A nanobody and its variants against a Bacillales FeoA domain-containing protein

The starting design is a nanobody that sits against the strands of a FeoA domain-containing protein from Bacillales, with CDR3 reaching across to a helix. All the structures and binding outcomes here are computed, not measured.

Target: MVLADVKAGISARIVDITQVSALVRRRLIDLDIMEGTVVRIKKILPFGGPYTLEAGGQIIGIRRNEAKQIKVVCE

Starting nanobody: EVQLVESGGGLVQPGRSLTLSCAASGSLTDDEILGWYRQAPGKQRELVAAIYGSGTNQADSVKGRFTISRDNAKNSIYLQMNSLRPEDTALYYCARIFTGPNFGTYWGQGTQVTVSS

In silico complex, binder last:
């Protein structure tokens, strides 16, 4: 499944970030977010807005288009 | 270089109103999430209200009482807090959550709000 499919409040483990752009992948890695990282969806902003998620105590915003390109497994 | 400075906190009685302000050091953009978070002693920081584009979201506990807004000309973010309750007592933080390739989150140092008789 992809990160965009995960409901708010649910944790998922990242399994593949190779489909996002090189800039986004580089920024994720700089924030220590990569394959194996567990993330929690904290909030989904309305009207096609971005997700906020928690990874390693950090809160980040990620756009839905990027979230559709990140493969995850729940739980 | 991103700086956020909150102001407007204080001691207020229950049922009163208070407006928090947050001054940003750079221009606000439409492709970032602007938010107010709060942290009470012994609790995790929680979202109070957020704005992105024309959309807003609020914690259920403050729905109908708190309103987030922004003024791009003043590079400022506001939280109008009405009908304050003792459980709203917390340190309130302003946040800028950038999206897209350069995503990251920036926090202010916080302003204390205490609601007590």
């Amino acid at each position: 499944m992809v990160l965009a499919d995960v409901k708010a409040g649910i944790s998922a483990r990242i399994v593949d970030i190779t489909q996002v752009s090189a800039l986004v992948r580089r920024r994720l890695i700089d924030l220590d977010i990569m394959e194996g990282t567990v993330v929690r969806i904290k909030k989904i902003l309305p009207f096609g807005g971005p997700y906020t998620l928690e990874a390693g105590g950090q809160i980040i915003g990620i756009r839905r288009n990027e979230a559709k390109q990140i493969k995850v497994v729940c739980e | 270089e991103v700086q956020l400075v909150e102001s407007g906190g204080g001691l207020v009685q229950p049922g009163r109103s208070l407006t928090l302000s947050c001054a940003a050091s750079g221009s606000l953009t439409d492709d970032e999430i602007l938010g107010w978070y709060r942290q009470a002693p012994g609790k995790q920081r929680e979202l109070v209200a957020a704005i992105y584009g024309s959309g807003t979201n609020q914690a259920d506990s403050v729905k109908g009482r708190f309103t987030i807004s922004r003024d791009n000309a003043k590079n400022s973010i506001y939280l109008q807090m009405n009908s304050l309750r003792p459980e709203d007592t917390a340190l309130y933080y302003c946040a800028r959550i950038f999206t897209g390739p350069n995503f990251g989150t920036y926090w202010g140092q916080g302003t204390q709000v205490t609601v007590s008789s």

Numbering is sequential along each chain, with no antibody scheme, and residues are the nanobody's unless marked as the target's. In CDR1, D31 forms a salt bridge with target R63, and I33 rests on target P50. In CDR2, Y52 covers target G49 and P50, while N57 meets target K43, as does framework L47. In CDR3, I97, T99 and T105 line the stretch from target I59 to target R63, and F103 lies between the helix and target I60. Framework Y37 and W107 both touch target I59.

1. With the starting design as the baseline, I97H lowers predicted affinity. The isoleucine lies against target I60, whereas the histidine variant cannot be placed reliably. A polar ring is probably a poor partner for that aliphatic side chain.

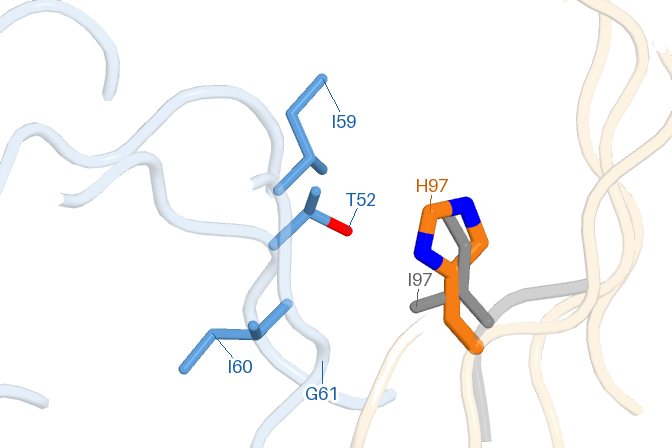
I97H beside target I59, I60 and G61, with the old side chain in gray, the new one in orange and target residues in blue. Here and below, any dashes link polar atoms that lie close in one sampled model; the discussion ignores those that don't recur across predictions.

2. The P101Y variant shows essentially unchanged binding in the prediction. This CDR3 proline only grazes target L23, V24 and R27, and tyrosine settles against the first two. The added contact brings no clear benefit, so the starting design remains the running best.

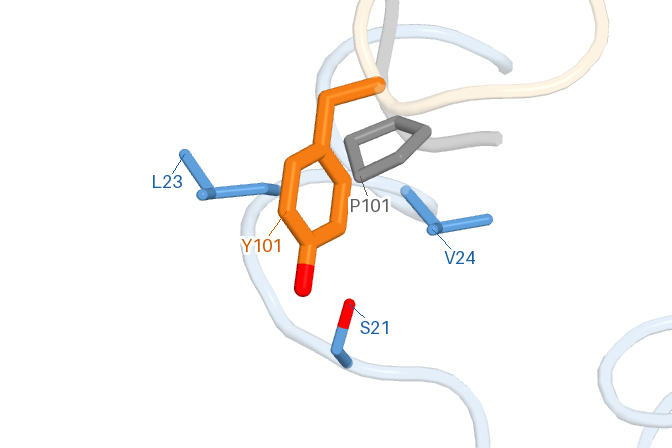
P101Y near target S21, L23 and V24.

3. In a word, the prediction for Y52I is worse. The tyrosine covers target G49 and P50, and no dependable pose emerges with isoleucine. Glycine and proline offer a surface that likely suits a flat ring better than a branched chain.

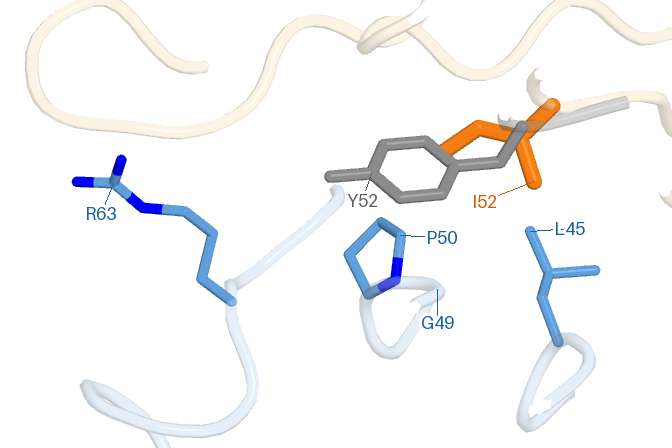
Y52I with target L45, G49 and P50.

4. Against the running best, N57I sharply raises predicted affinity. Asparagine meets only target K43, while isoleucine also reaches target L45 and P46, plausibly burying more nonpolar surface. The gain comes despite losing the D31 salt bridge and the contacts of Y37 and W107 with target I59. N57I is carried forward.

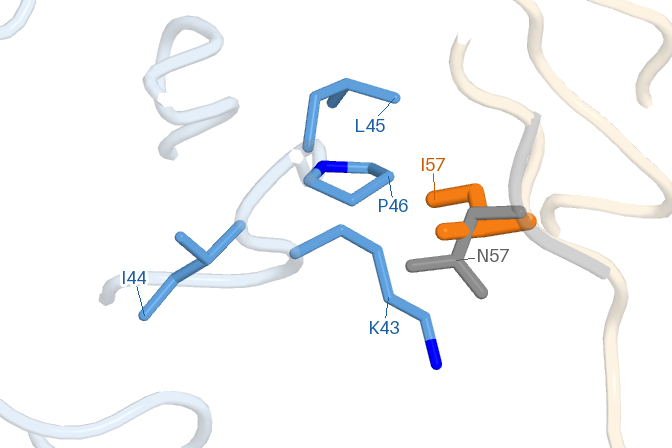
N57I alongside target K43, L45 and P46.

5. The I97V variant shows far poorer predicted binding. Valine still touches target I60, and the D31 salt bridge returns, but F103 loses a contact with target I62. The shorter side chain may leave the interface underfilled, though these contacts hardly explain so large a drop.

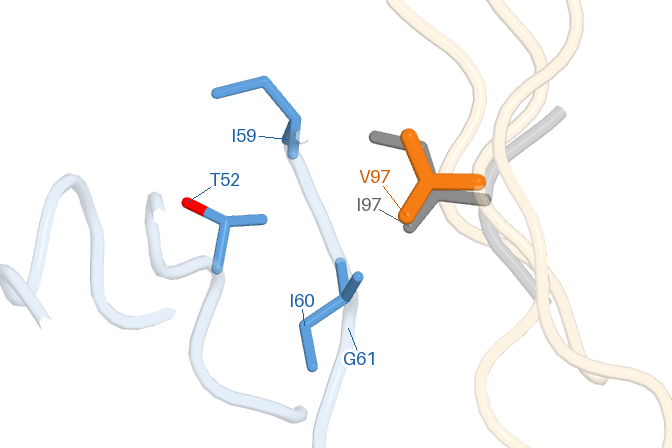
I97V beside target I59, I60 and G61.

6. I'd sum up the prediction for Y52P as much worse. In the running best, the tyrosine spans target L45, G49 and P50; with proline, the fit is uncertain. Proline removes the aromatic face and may also distort the CDR2 backbone.

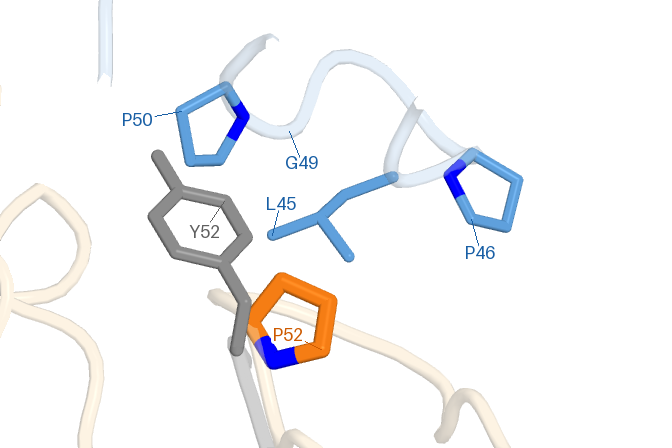
Y52P near target L45, G49 and P50.

7. Relative to the running best, T99Y greatly lowers computed affinity. Tyrosine keeps threonine's contacts with target P50 and G61 and adds target I62 and R63. Elsewhere, Y52 gains packing and a hydrogen bond at target P46, but I57 leaves target K43 and F103 leaves target I62. I suspect the bulky ring displaces its neighbors.

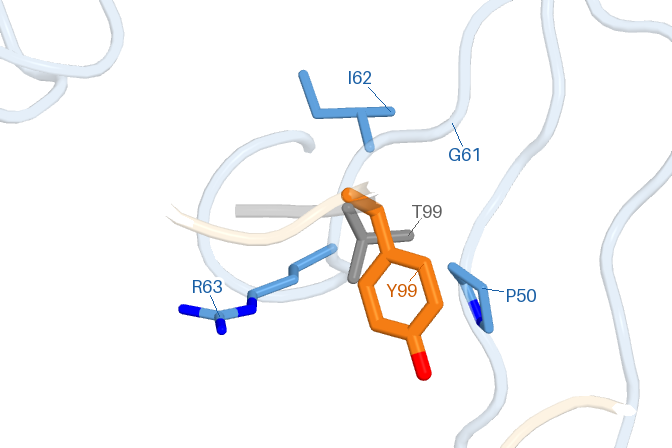
T99Y among target P50, G61, I62 and R63.

8. The T105R variant shows much weaker modeled binding. Threonine hydrogen-bonds to the backbone of target I59, and the arginine variant has no trustworthy placement. A long, charged side chain probably cannot reproduce that close approach to the strand.

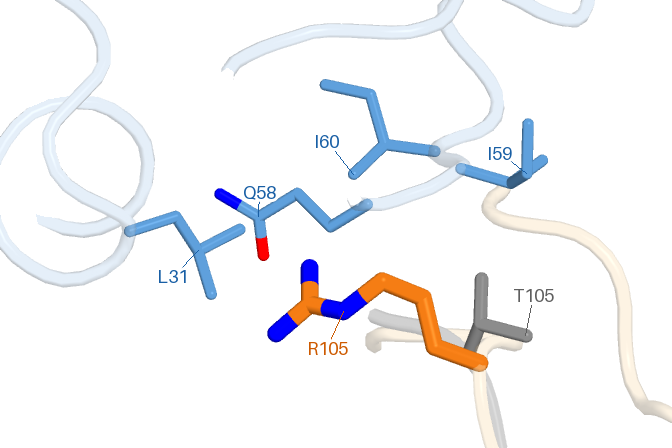
T105R laid onto the earlier design's pose, near target Q58, I59 and I60.

9. For N102G, the computed verdict is worse. This CDR3 asparagine only brushes target R27, and glycine makes no lasting contact. W107 regains target I59 while F103 loses target I62. With so little direct contact at stake, extra loop flexibility may be the cost.

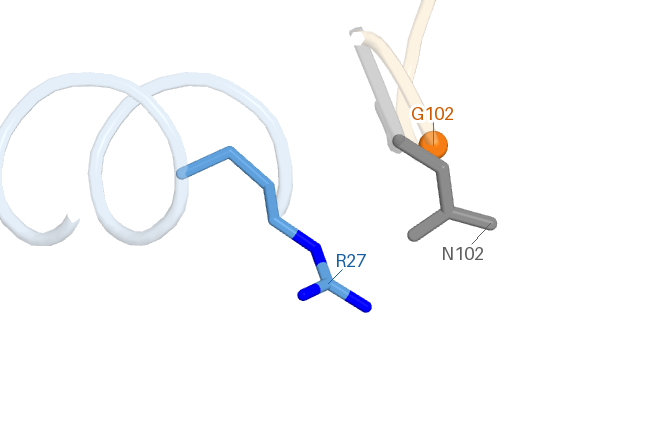
N102G next to target R27.

10. Compared with the running best, Y52R cuts predicted affinity steeply. Tyrosine's contacts with target L45, G49 and P50 give way to an unresolved pose. That nonpolar patch presumably offers little to compensate for burying a charge.

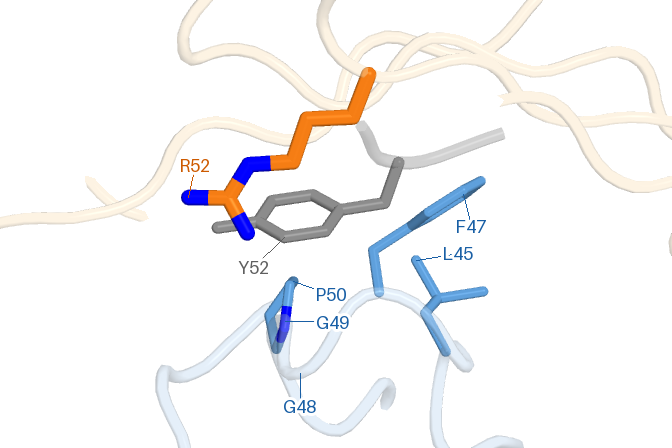
Y52R with target L45, F47, G49 and P50.

11. The T99V variant shows better predicted binding. Valine retains target P50 and G61 and also leans on target R63. The D31 salt bridge returns, I33 reaches target T52, and Y37 regains target I59. Swapping a hydroxyl for a methyl seems to improve packing without tyrosine's bulk. T99V joins N57I in the running best.

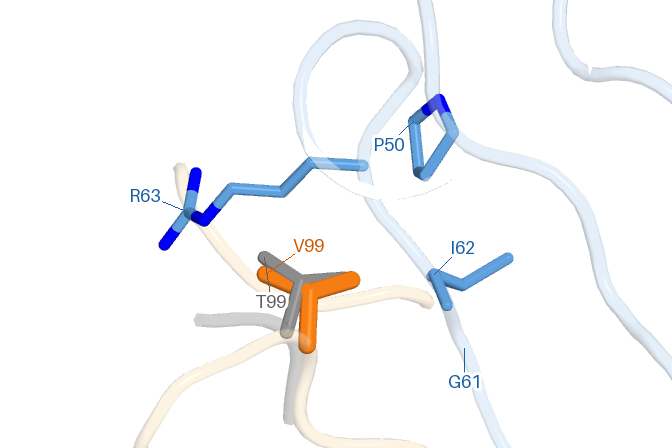
T99V among target P50, G61, I62 and R63.

12. My summary of the prediction for D31K is far worse. The salt bridge to target R63 disappears, lysine finds no stable partner, and I33 slips off target L45 and T52. Repulsion between the two positive side chains is a likely cause.

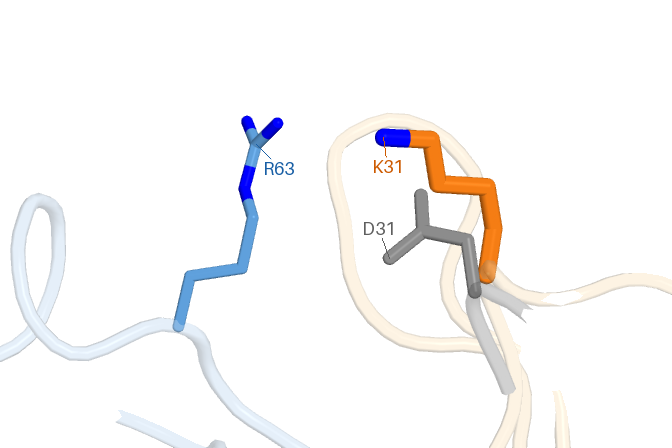
D31K near target R63.

13. With the running best as the baseline, D31Q lowers expected affinity. Glutamine still reaches target R63, but through a hydrogen bond in place of the salt bridge. Taken with the lysine result, this suggests the negative charge itself matters.

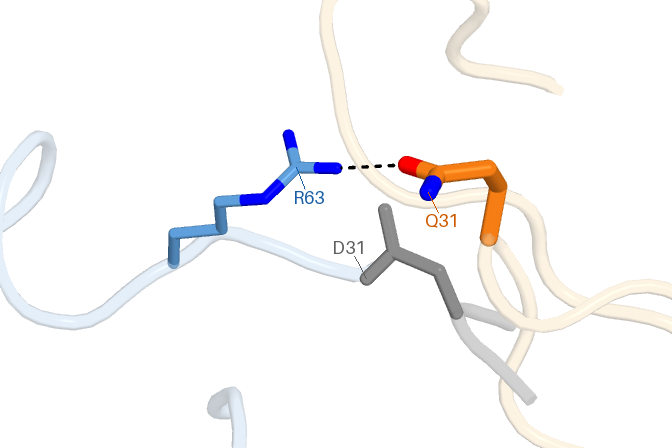
D31Q beside target R63.

14. The P101E variant shows poorer computed binding. Glutamate keeps the contact that proline now makes with target L23 but loses its backbone hydrogen bond to target R27, which bonds to the F103 backbone instead. Also lost are I33 on target T52, Y37 on target I59, and a G100 backbone bond to target R63. Since tyrosine is tolerated here, charge may be more of a problem than size.

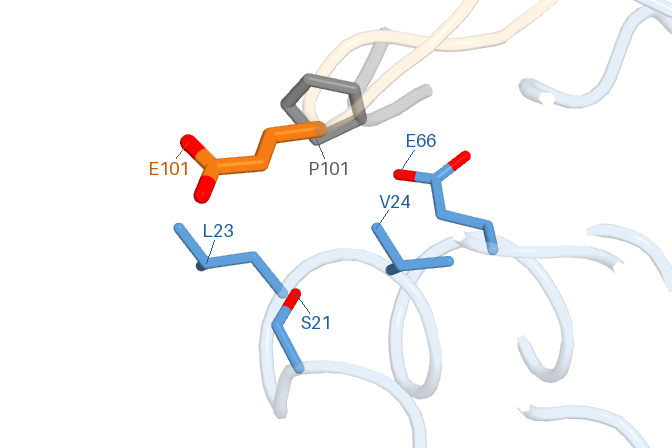
P101E with target L23, V24 and E66.

15. Put briefly, F103Q is predicted to be much worse. Phenylalanine occupies a largely hydrophobic pocket formed by target V24, R27, L28, L31, I60, G61 and I62. Glutamine yields no convincing pose, probably because its amide is costly to bury there.

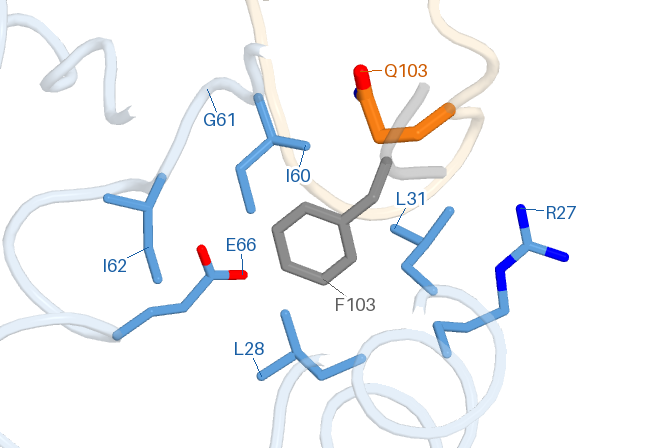
F103Q laid onto the earlier design's pose, among target R27, L28, L31, I60 and I62.

16. Set against the running best, Y52T greatly reduces modeled affinity. The ring over target L45, G49 and P50 is gone, and the complex is poorly defined. Threonine is likely too small to cover the patch, and like the other replacements here it lacks an aromatic face.

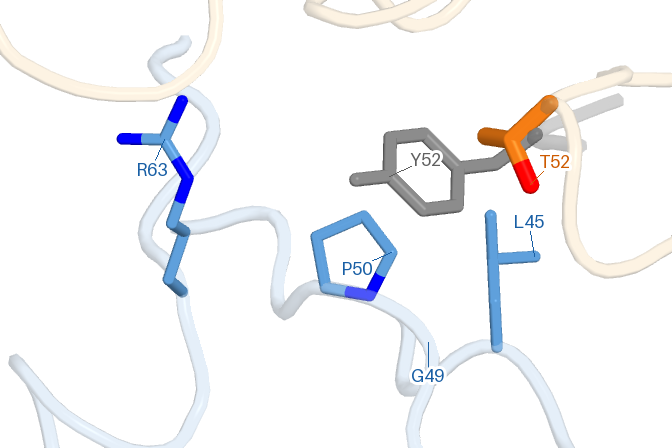
Y52T near target L45, G49 and P50.

17. The F103M variant shows stronger predicted binding. Methionine keeps target R27, L28, L31 and I62, gives up target V24, I60 and G61, and hydrogen-bonds through its backbone to target R27. P101 picks up target V24, while I33 loses target T52, Y37 loses target I59, and G100 loses its bond to target R63. A flexible hydrophobic chain may fit the pocket more comfortably than a rigid ring. F103M is carried forward.

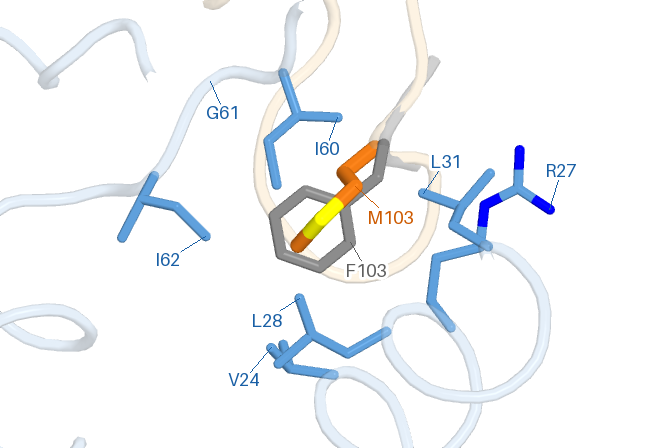
F103M among target R27, L28, L31 and I62.

18. The short verdict on M103Y is far worse predicted binding. Methionine nestles among target R27, L28, L31 and I62, whereas the tyrosine variant cannot be positioned with confidence. Because phenylalanine is accommodated, I suspect the hydroxyl adds too much length or polarity.

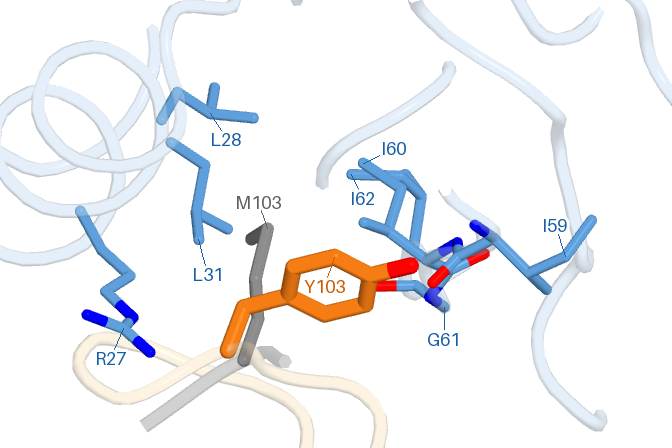
M103Y laid onto the earlier design's pose, near target R27, L28, L31 and I62.

The best design overall carries N57I, T99V and F103M. It is predicted to bind far better than the start, with a confidently modeled interface.

Final nanobody: EVQLVESGGGLVQPGRSLTLSCAASGSLTDDEILGWYRQAPGKQRELVAAIYGSGTIQADSVKGRFTISRDNAKNSIYLQMNSLRPEDTALYYCARIFVGPNMGTYWGQGTQVTVSS

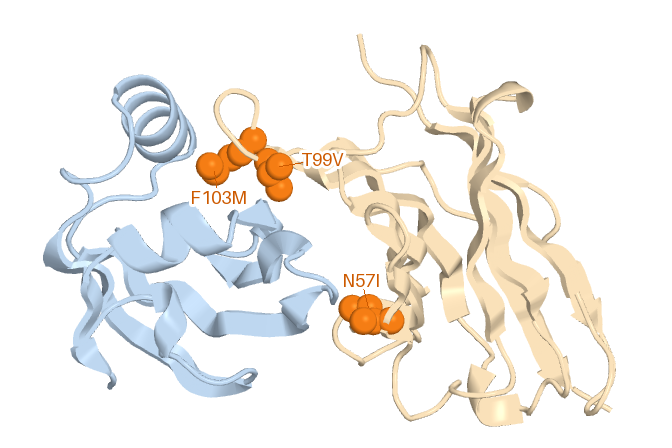
The whole final complex, with the target in pale blue, the nanobody in pale orange and the side chains that differ from the start as orange spheres.

For this target, the predictions favor a closely fitted hydrophobic surface with a few polar anchors. In CDR2, that means tyrosine at 52 over target G49 and P50, and isoleucine at 57 against target K43, L45 and P46. In CDR3, it means isoleucine at 97 on target I60, a compact valine at 99, and a pliable methionine at 103 between helix and strand. The favored anchors are aspartate at 31, paired with target R63, and threonine at 105, bonded to the backbone of target I59.

The same predictions argue against removing the ring at 52 or the negative charge at 31, shortening 97, adding bulk at 99, or putting polar groups at 97 or 103. Glutamate at 101, glycine at 102 and arginine at 105 are also disfavored. Extra contacts alone are a poor guide, since this surface appears to reward side chains that match the size and polarity of each site.